The site on this universal stress protein from Methylibium sp. posed a two-part chemical problem. A strand offered backbone groups in need of hydrogen-bond partners, while the surface around it was largely hydrophobic, with a few charges. A binder had to satisfy the first and cover the second.

Target sequence: MKMLVAIDGSQFTQRMLDFVVKHPEMIGSAPDITLVTAVPAIPAHAARFLDRALLKSYYDEEAEAVLAPARTAFAQAGIDVKSLPLKGHPATVISAHASSGKYDLVLMGSHGNSLLGNVVLGSVVTGVLAHCKTPVLIVR

Starting design, an 83-residue minibinder: MILLELAFTNENGRLFSASFSPKDQAIIFQSEDGSSVALARPDGDFPYFRSKSADEEDLEEFEKLFKKNKEIFSRLFRVFRSQ

The predicted pose of the binder on its target:
């Protein structure tokens, strides 16, 4: 099973990560896990005033701040993972990668109760569901 | 406790979900508006219950989701039991 785990450093993401590492039955014996985080792009007009090395540093540092602790948590649990920084609007780039990478499942954290009805799922989750057909496991 | 919900969107943009009911020991499939509901057991045939008002196209989508993702549902069921 090829799994895409979307993270953003929030406590909801942390709760999801704790769930994944505590439940090896979810990941199986031969895990294929990729961690992704989306760093919103600096608007083009503003980016024009920054040199290319500074921009790269910014995106690399922002992504690493989220990805590195997650990689460490999985490594401490003995679980191999890949990680991938994405740049752009979170829902757009996560859903595009889920589709192009032919993932079987996307994992996302969220707050609140939902049985699909009157509860808002959060803008990133809603956006991913609107833009790809990959099932999304929501961990609350 | 951790709450788990599997959500997906069909080709027409209609949103569906599947959650696990501790009370019924069952997978609950729902359309976004709640008008179509079906229940399944991880080790049983689909469905063992369906709402009278359920749209037949929605039930077909639930069955496709159930059959295509049996491994995911099996894993979720084991996770639920281990809570």
């Amino acid at each position: 099973m090829k799994m895409l785990v979307a993270i953003d450093g929030s406590q909801f993401t942390q709760r999801m990560l704790d769930f994944v590492v505590k439940h090896p039955e979810m990941i199986g014996s031969a895990p294929d896990i990729t961690l992704v985080t989306a760093v919103p792009a600096i608007p083009a007009h503003a980016a024009r005033f920054l040199d290319r090395a500074l921009l790269k540093s910014y995106y690399d540092e922002e992504a690493e701040a989220v990805l590195a602790p997650a990689r460490t948590a999985f490594a401490q649990a003995g679980i191999d993972v890949k990680s991938l920084p994405l740049k752009g609007h979170p829902a757009t780039v996560i859903s595009a990668h889920a589709s192009s990478g032919k993932y079987d499942l996307v994992l996302m954290g969220s707050h609140g109760n939902s049985l699909l009805g009157n509860v808002v799922l959060g803008s990133v989750v809603t956006g991913v569901l609107a833009h790809c057909k990959t099932p999304v496991l929501i961990v609350r | 406790m951790i709450l788990l919900e599997l959500a997906f969107t069909n080709e027409n943009g209609r949103l569906f979900s599947a959650s696990f009911s501790p009370k019924d020991q069952a997978i609950i499939f729902q359309s976004e508006d709640g008008s179509s509901v079906a229940l399944a057991r991880p080790d049983g045939d689909f469905p063992y219950f369906r709402s009278k008002s359920a749209d037949e196209e929605d039930l077909e989508e639930f069955e496709k989701l159930f059959k295509k993702n049996k491994e995911i549902f099996s894993r979720l069921f084991r996770v639920f039991r281990s809570q």

The binder's first strand paired with the target's strand from V136 to R140, and its helix lay across target M1, E25, M26 and L105. All structures and outcomes here came from computational prediction, and none was measured in an assay. Each variant was built on, and compared with, the best design up to that point, called the baseline. Substitutions always refer to the binder.

The first variant combined E5N and I72Q. Binder E5 had paired its backbone with target I138 and formed a salt bridge with R140, while binder I72 had packed against target M1 and L105. Predicted affinity was far lower, and the starting design remained the baseline. The complex could not be modelled with confidence, so no new contacts could be read. Losing a charge pair and putting a polar amide on a hydrophobic patch might each have contributed.

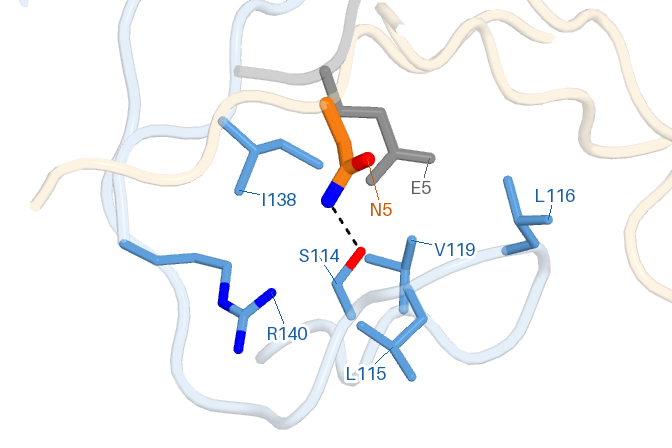
E5N near target I138, R140 and the S114–L116 stretch, with the old side chain gray, the new one orange and target residues blue. Throughout, dashed lines are the polar contacts of just the one model drawn; only those that persist from model to model count as bonds in the text.

L3E and A7L came next, both in the pairing strand. Binder L3 had made a backbone hydrogen bond with target R140, and A7 had bonded to the backbone of target V136 while touching L129. The pair gave higher predicted affinity and became the baseline. Both backbone bonds survived, and L7 now reached target L115, L121 and I138 as well as L129. Leucine plausibly filled hydrophobic space that alanine was too short to reach, although the glutamate, placed near a positive arginine, could have shared in the gain.

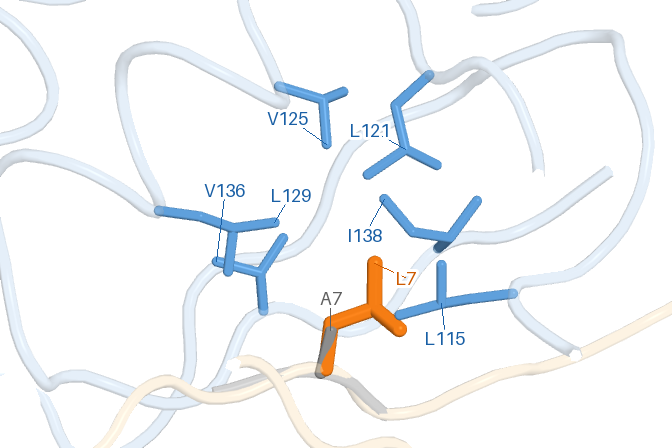
A7L among target L115, L121, V125, L129, V136 and I138.

Another variant carried N10D and S17V. Binder N10 had only grazed target K133, and S17 had no consistent contact. Predicted affinity was essentially unchanged, so the baseline stood. D10 formed a backbone-mediated hydrogen bond with K133, V17 still found no partner, and binder E71 met target M1. A bond at the fringe of the site may have added little over hydrogen bonding to water.

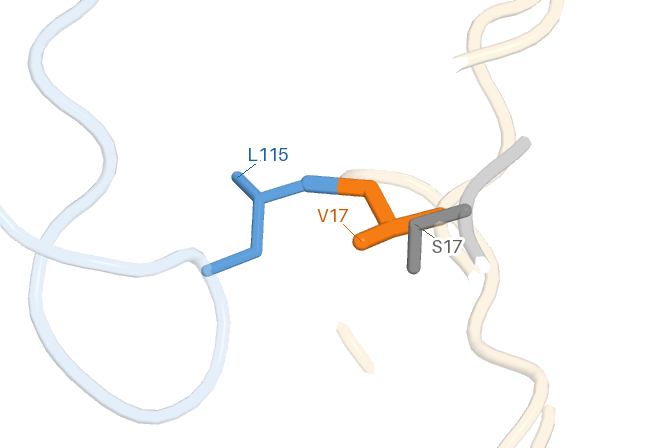
S17V, shown with target L115.

L4N was paired with N10T. Binder L4 had rested on target F19 and V139, whereas N10 merely brushed K133. This time predicted affinity was much lower, and neither substitution was kept. N4 touched target I138 and bonded to the backbone of R140, but the F19 and V139 contacts were gone, as was binder E3's backbone bond with R140. T10 remained marginal. The likelier cause was L4N, which replaced a hydrophobic anchor with an amide and appeared to disturb the strand pairing, though it was not tested alone.

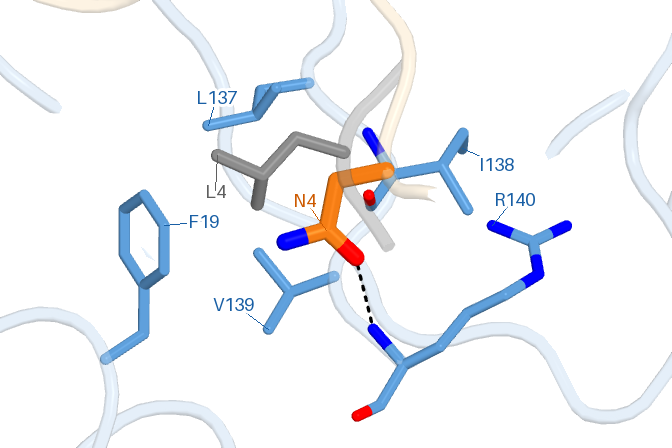
L4N beside target F19 and the strand from L137 to R140.

L76M altered the helix, where the leucine had packed against target M26 and L137. With this single substitution predicted affinity was higher, and it was carried forward. M76 retained L137 but not M26, binder E71 gained contact with target M1, and binder V79 lost target H23. These exchanges did not explain the gain. One possibility is that the unbranched, flexible methionine let the helix settle more comfortably on the hydrophobic surface.

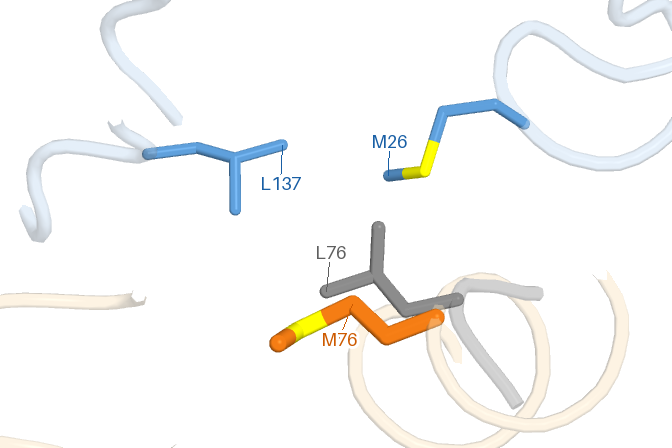
L76M with target M26 and L137.

E5I removed a charge from the pairing strand. In this baseline, binder E5 had touched target S114, hydrogen-bonded to the backbones of L115 and I138, and formed the salt bridge with R140. Predicted affinity held roughly level, and E5 stayed. I5 kept the I138 backbone bond and packed against R140, while binder E3 took over the salt bridge. That handover may have cushioned the loss. It also suggested a difference from the earlier E5N variant, which had no glutamate at position 3.

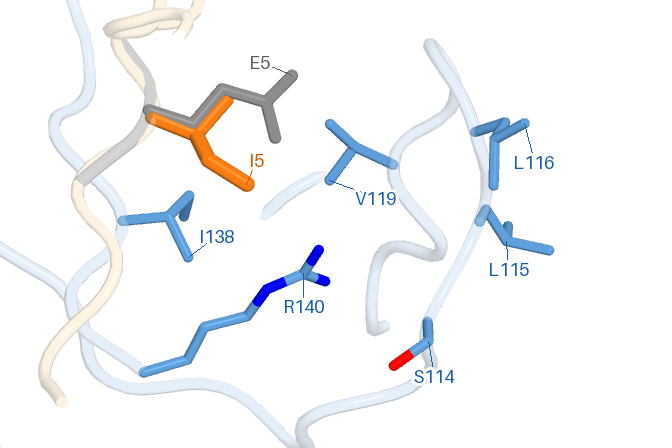
E5I near target S114, L115, L116, V119, I138 and R140.

L7H replaced the binder leucine that had contacted target L115, L121, L129 and I138. There was no appreciable change in predicted affinity, and the leucine was retained. H7 kept only the L129 contact and the backbone bond with V136. Elsewhere, binder F8, M76 and V79 picked up target P135, M26 and H23, respectively, which may have compensated. Leucine's wider reach was evidently dispensable here, a reason for caution in crediting the earlier gain to A7L alone.

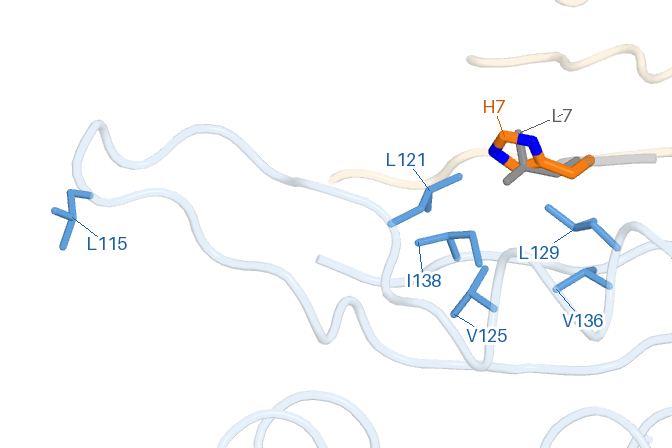
L7H among target L115, L121, V125, L129, V136 and I138.

I2L and K68E were then made together. Binder I2 had leaned on target F19, and K68 had no regular partner on the target. Predicted affinity came out lower, leaving the baseline in place. L2 still touched F19, E68 remained out of contact, and binder V79 regained target H23. The contacts offered no explanation, and either the altered branching at position 2 or the charge reversal on the helix could have mattered.

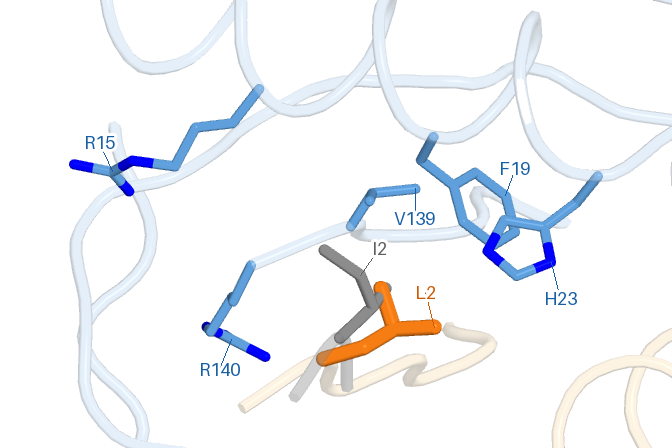
I2L near target R15, F19, H23, V139 and R140.

The next variant joined E11D, in a binder loop, with E61A, in the helix. E11 had made only glancing contact with target K133, and E61 no lasting contact at all. Predicted affinity was higher, and both substitutions entered the baseline. Neither new side chain engaged the target any further. However, binder L65 now packed on target P135, M76 on M26 and V79 on H23, while binder T9 lost its hydrogen bond to the backbone of target L129. An indirect adjustment of the helix was a plausible cause, but neither substitution could be singled out.

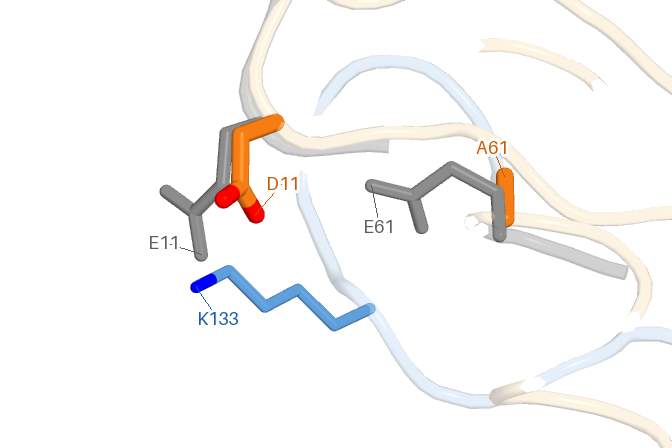
E11D and E61A, shown with target K133.

I2L returned, this time with V37A. Binder I2 had again been against target F19, while V37, in the fourth strand, had no steady contact with the target. The result was lower predicted affinity, and the variant was dropped. L2 touched target F19 and H23, and A37 made no contact, but binder L4 lost target L137 and V79 lost F19. Leucine may have crowded its neighbours around F19, or the smaller alanine may have loosened the binder's fold. Two declines involving I2L cast suspicion on it without isolating it.

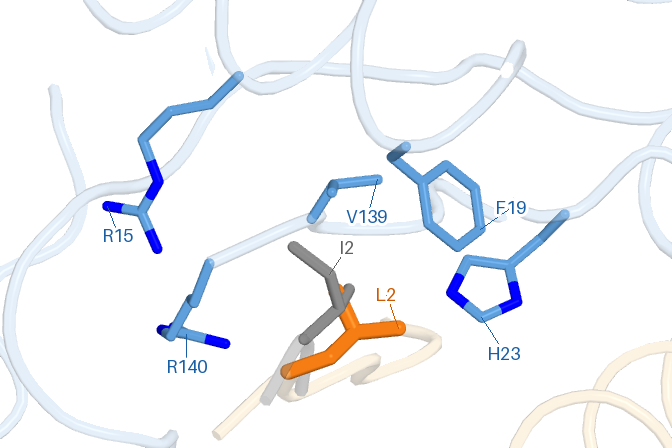
I2L with target R15, F19, H23, V139 and R140.

E3S was combined with I72F. Binder E3 had contributed its backbone bond with target R140, and I72 had sat on target M1 and L105. Lower predicted affinity left the baseline as it was. S3 and F72 preserved those contacts, but binder L4 lost target L137, E71 lost M1 and Q30 lost L116, against some gains elsewhere. The aromatic ring may have been too bulky for this patch and shifted the binder, although the serine could not be excluded.

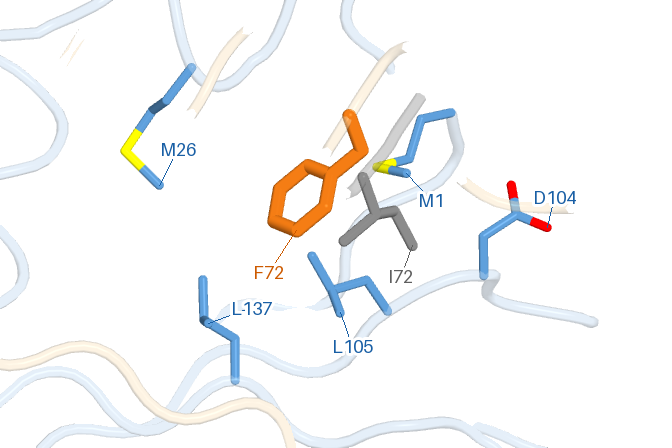
I72F beside target M1, M26, D104, L105 and L137.

N69S and I72L both changed the helix. Binder N69 had lightly touched target D104 and P135, next to I72's contacts with M1 and L105. Predicted affinity was lower here too, and neither was adopted. S69 fell out of contact, and L72 held L105 but lost M1. Binder L4, L65 and E71 also lost target L137, P135 and M1, respectively. Since leucine matches isoleucine in size, shape may have mattered at position 72, though shortening N69 was an alternative explanation.

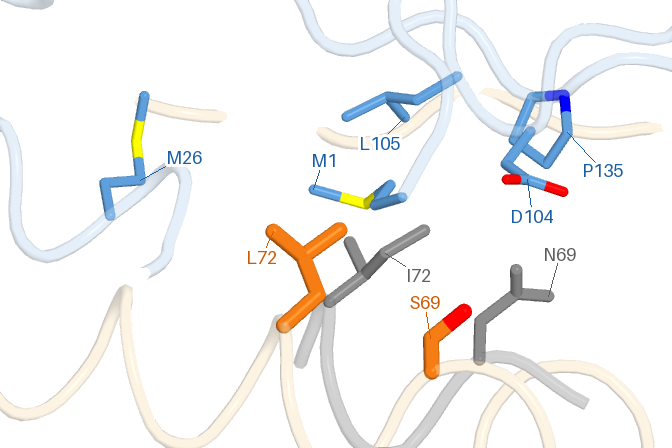
I72L and N69S near target M1, M26, D104, L105 and P135.

S53T added a methyl group to a binder loop residue that had no stable contact with the target. Predicted affinity hardly moved, and the baseline was kept. T53 likewise stayed clear of the target, probably too distant to matter. Binder L65 lost target P135 without evident cost.

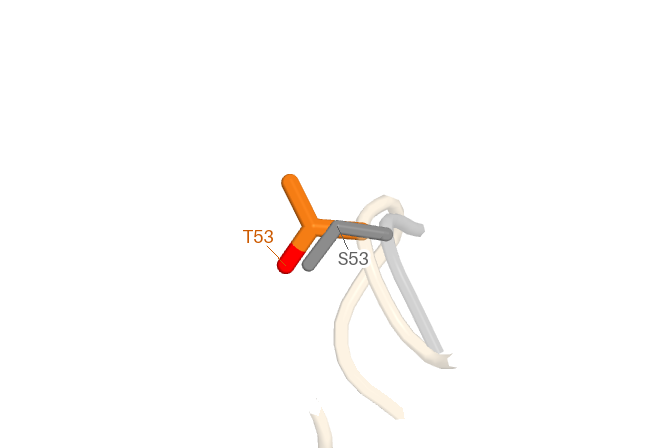
S53T, with no target residue close enough to be drawn.

F8W and R78M changed two marginal positions: binder F8 had skimmed target L129 and P135, and R78 had skimmed E25. The variant matched the baseline closely in predicted affinity and was not taken forward. W8 packed on P135 and M78 on E25. Binder T9 and S82 gained hydrogen bonds to target L129 and H23, while L65 lost P135. Extra contact along the rim apparently brought no net benefit.

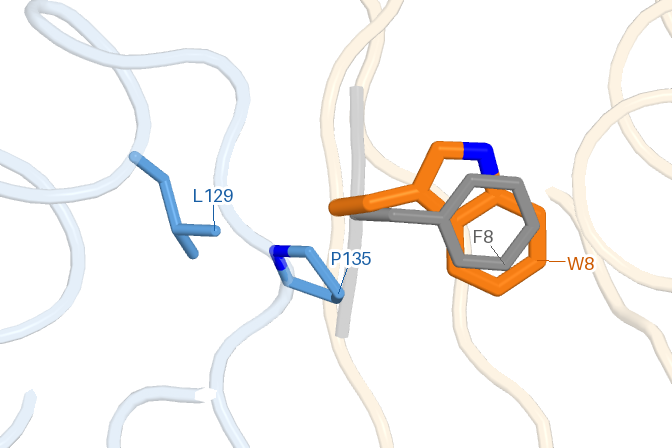
F8W with target L129 and P135.

I2V and E3I were tried at the start of the binder chain, where I2 had touched target F19 and E3 had paired with the backbone of R140. Predicted affinity was about the same, so the baseline remained. V2 and I3 reproduced both interactions. Valine shares isoleucine's branching next to the backbone, which may have suited position 2, and the bond at position 3 needed no particular side chain.

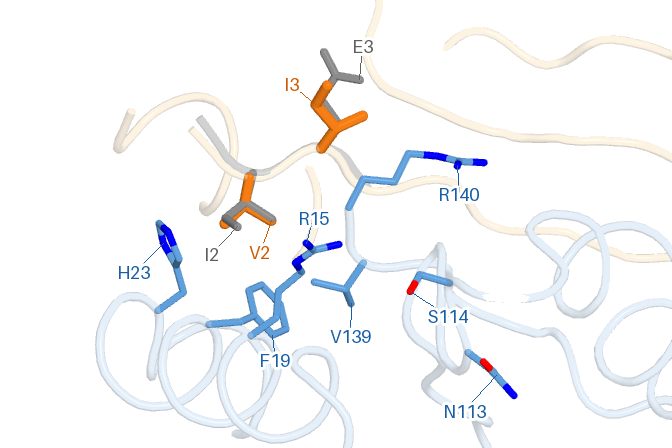
I2V and E3I near target F19, H23, V139 and R140.

E3R reversed the charge of the binder residue whose backbone had bonded with target R140. Again predicted affinity showed no real shift, and E3 was retained. R3 kept the backbone bond and also packed against R140. That even a like charge was tolerated suggested that this position worked mainly through its backbone, at least while binder E5 was present.

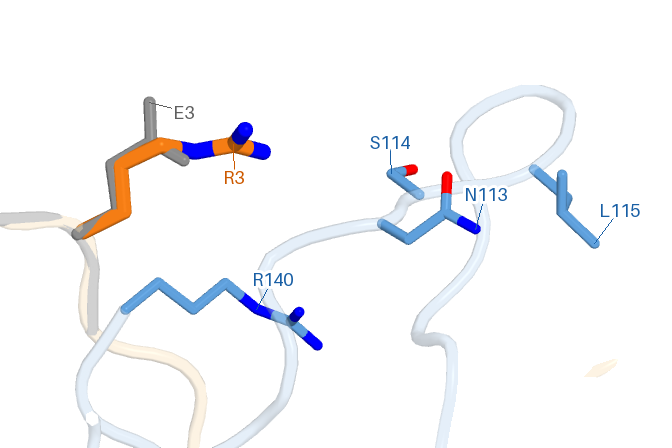
E3R beside target N113, S114, L115 and R140.

The best design overall carried L3E, A7L, L76M, E11D and E61A. Its predicted affinity was far higher than that of the starting design, and its interface was modelled with confidence.

Final sequence: MIELELLFTNDNGRLFSASFSPKDQAIIFQSEDGSSVALARPDGDFPYFRSKSADEEDLEAFEKLFKKNKEIFSRMFRVFRSQ

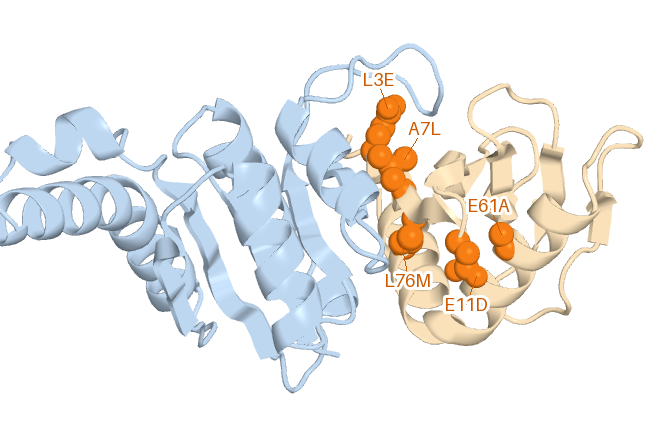
The final complex, with the target pale blue, the binder pale orange and side chains that differ from the start as orange spheres.

The predictions favored a binder that paired with the target's strand, using the backbones of binder positions 3, 5 and 7 against target R140, I138 and V136. Hydrophobic side chains accompanied that pairing: binder L4 on target F19, L137 and V139, L6 on P135 and L137, and L7 on L121, L129 and I138, though histidine also served at position 7. Position 3 accepted varied side chains, and an acid at either 3 or 5 could meet target R140.

On the helix, the predictions favored methionine over leucine at binder position 76, against target M26 and L137, and retention of I72 against M1 and L105. Binder R75 bonded to the backbones of target M26 and I27, and V79 covered F19 and H23, but neither was varied. The substitutions to avoid, with the caveat that each was tested only in combination, were asparagine at 4, leucine at 2, E5N together with I72Q, and phenylalanine or leucine at 72. Added contacts at the rim did not by themselves raise predicted affinity.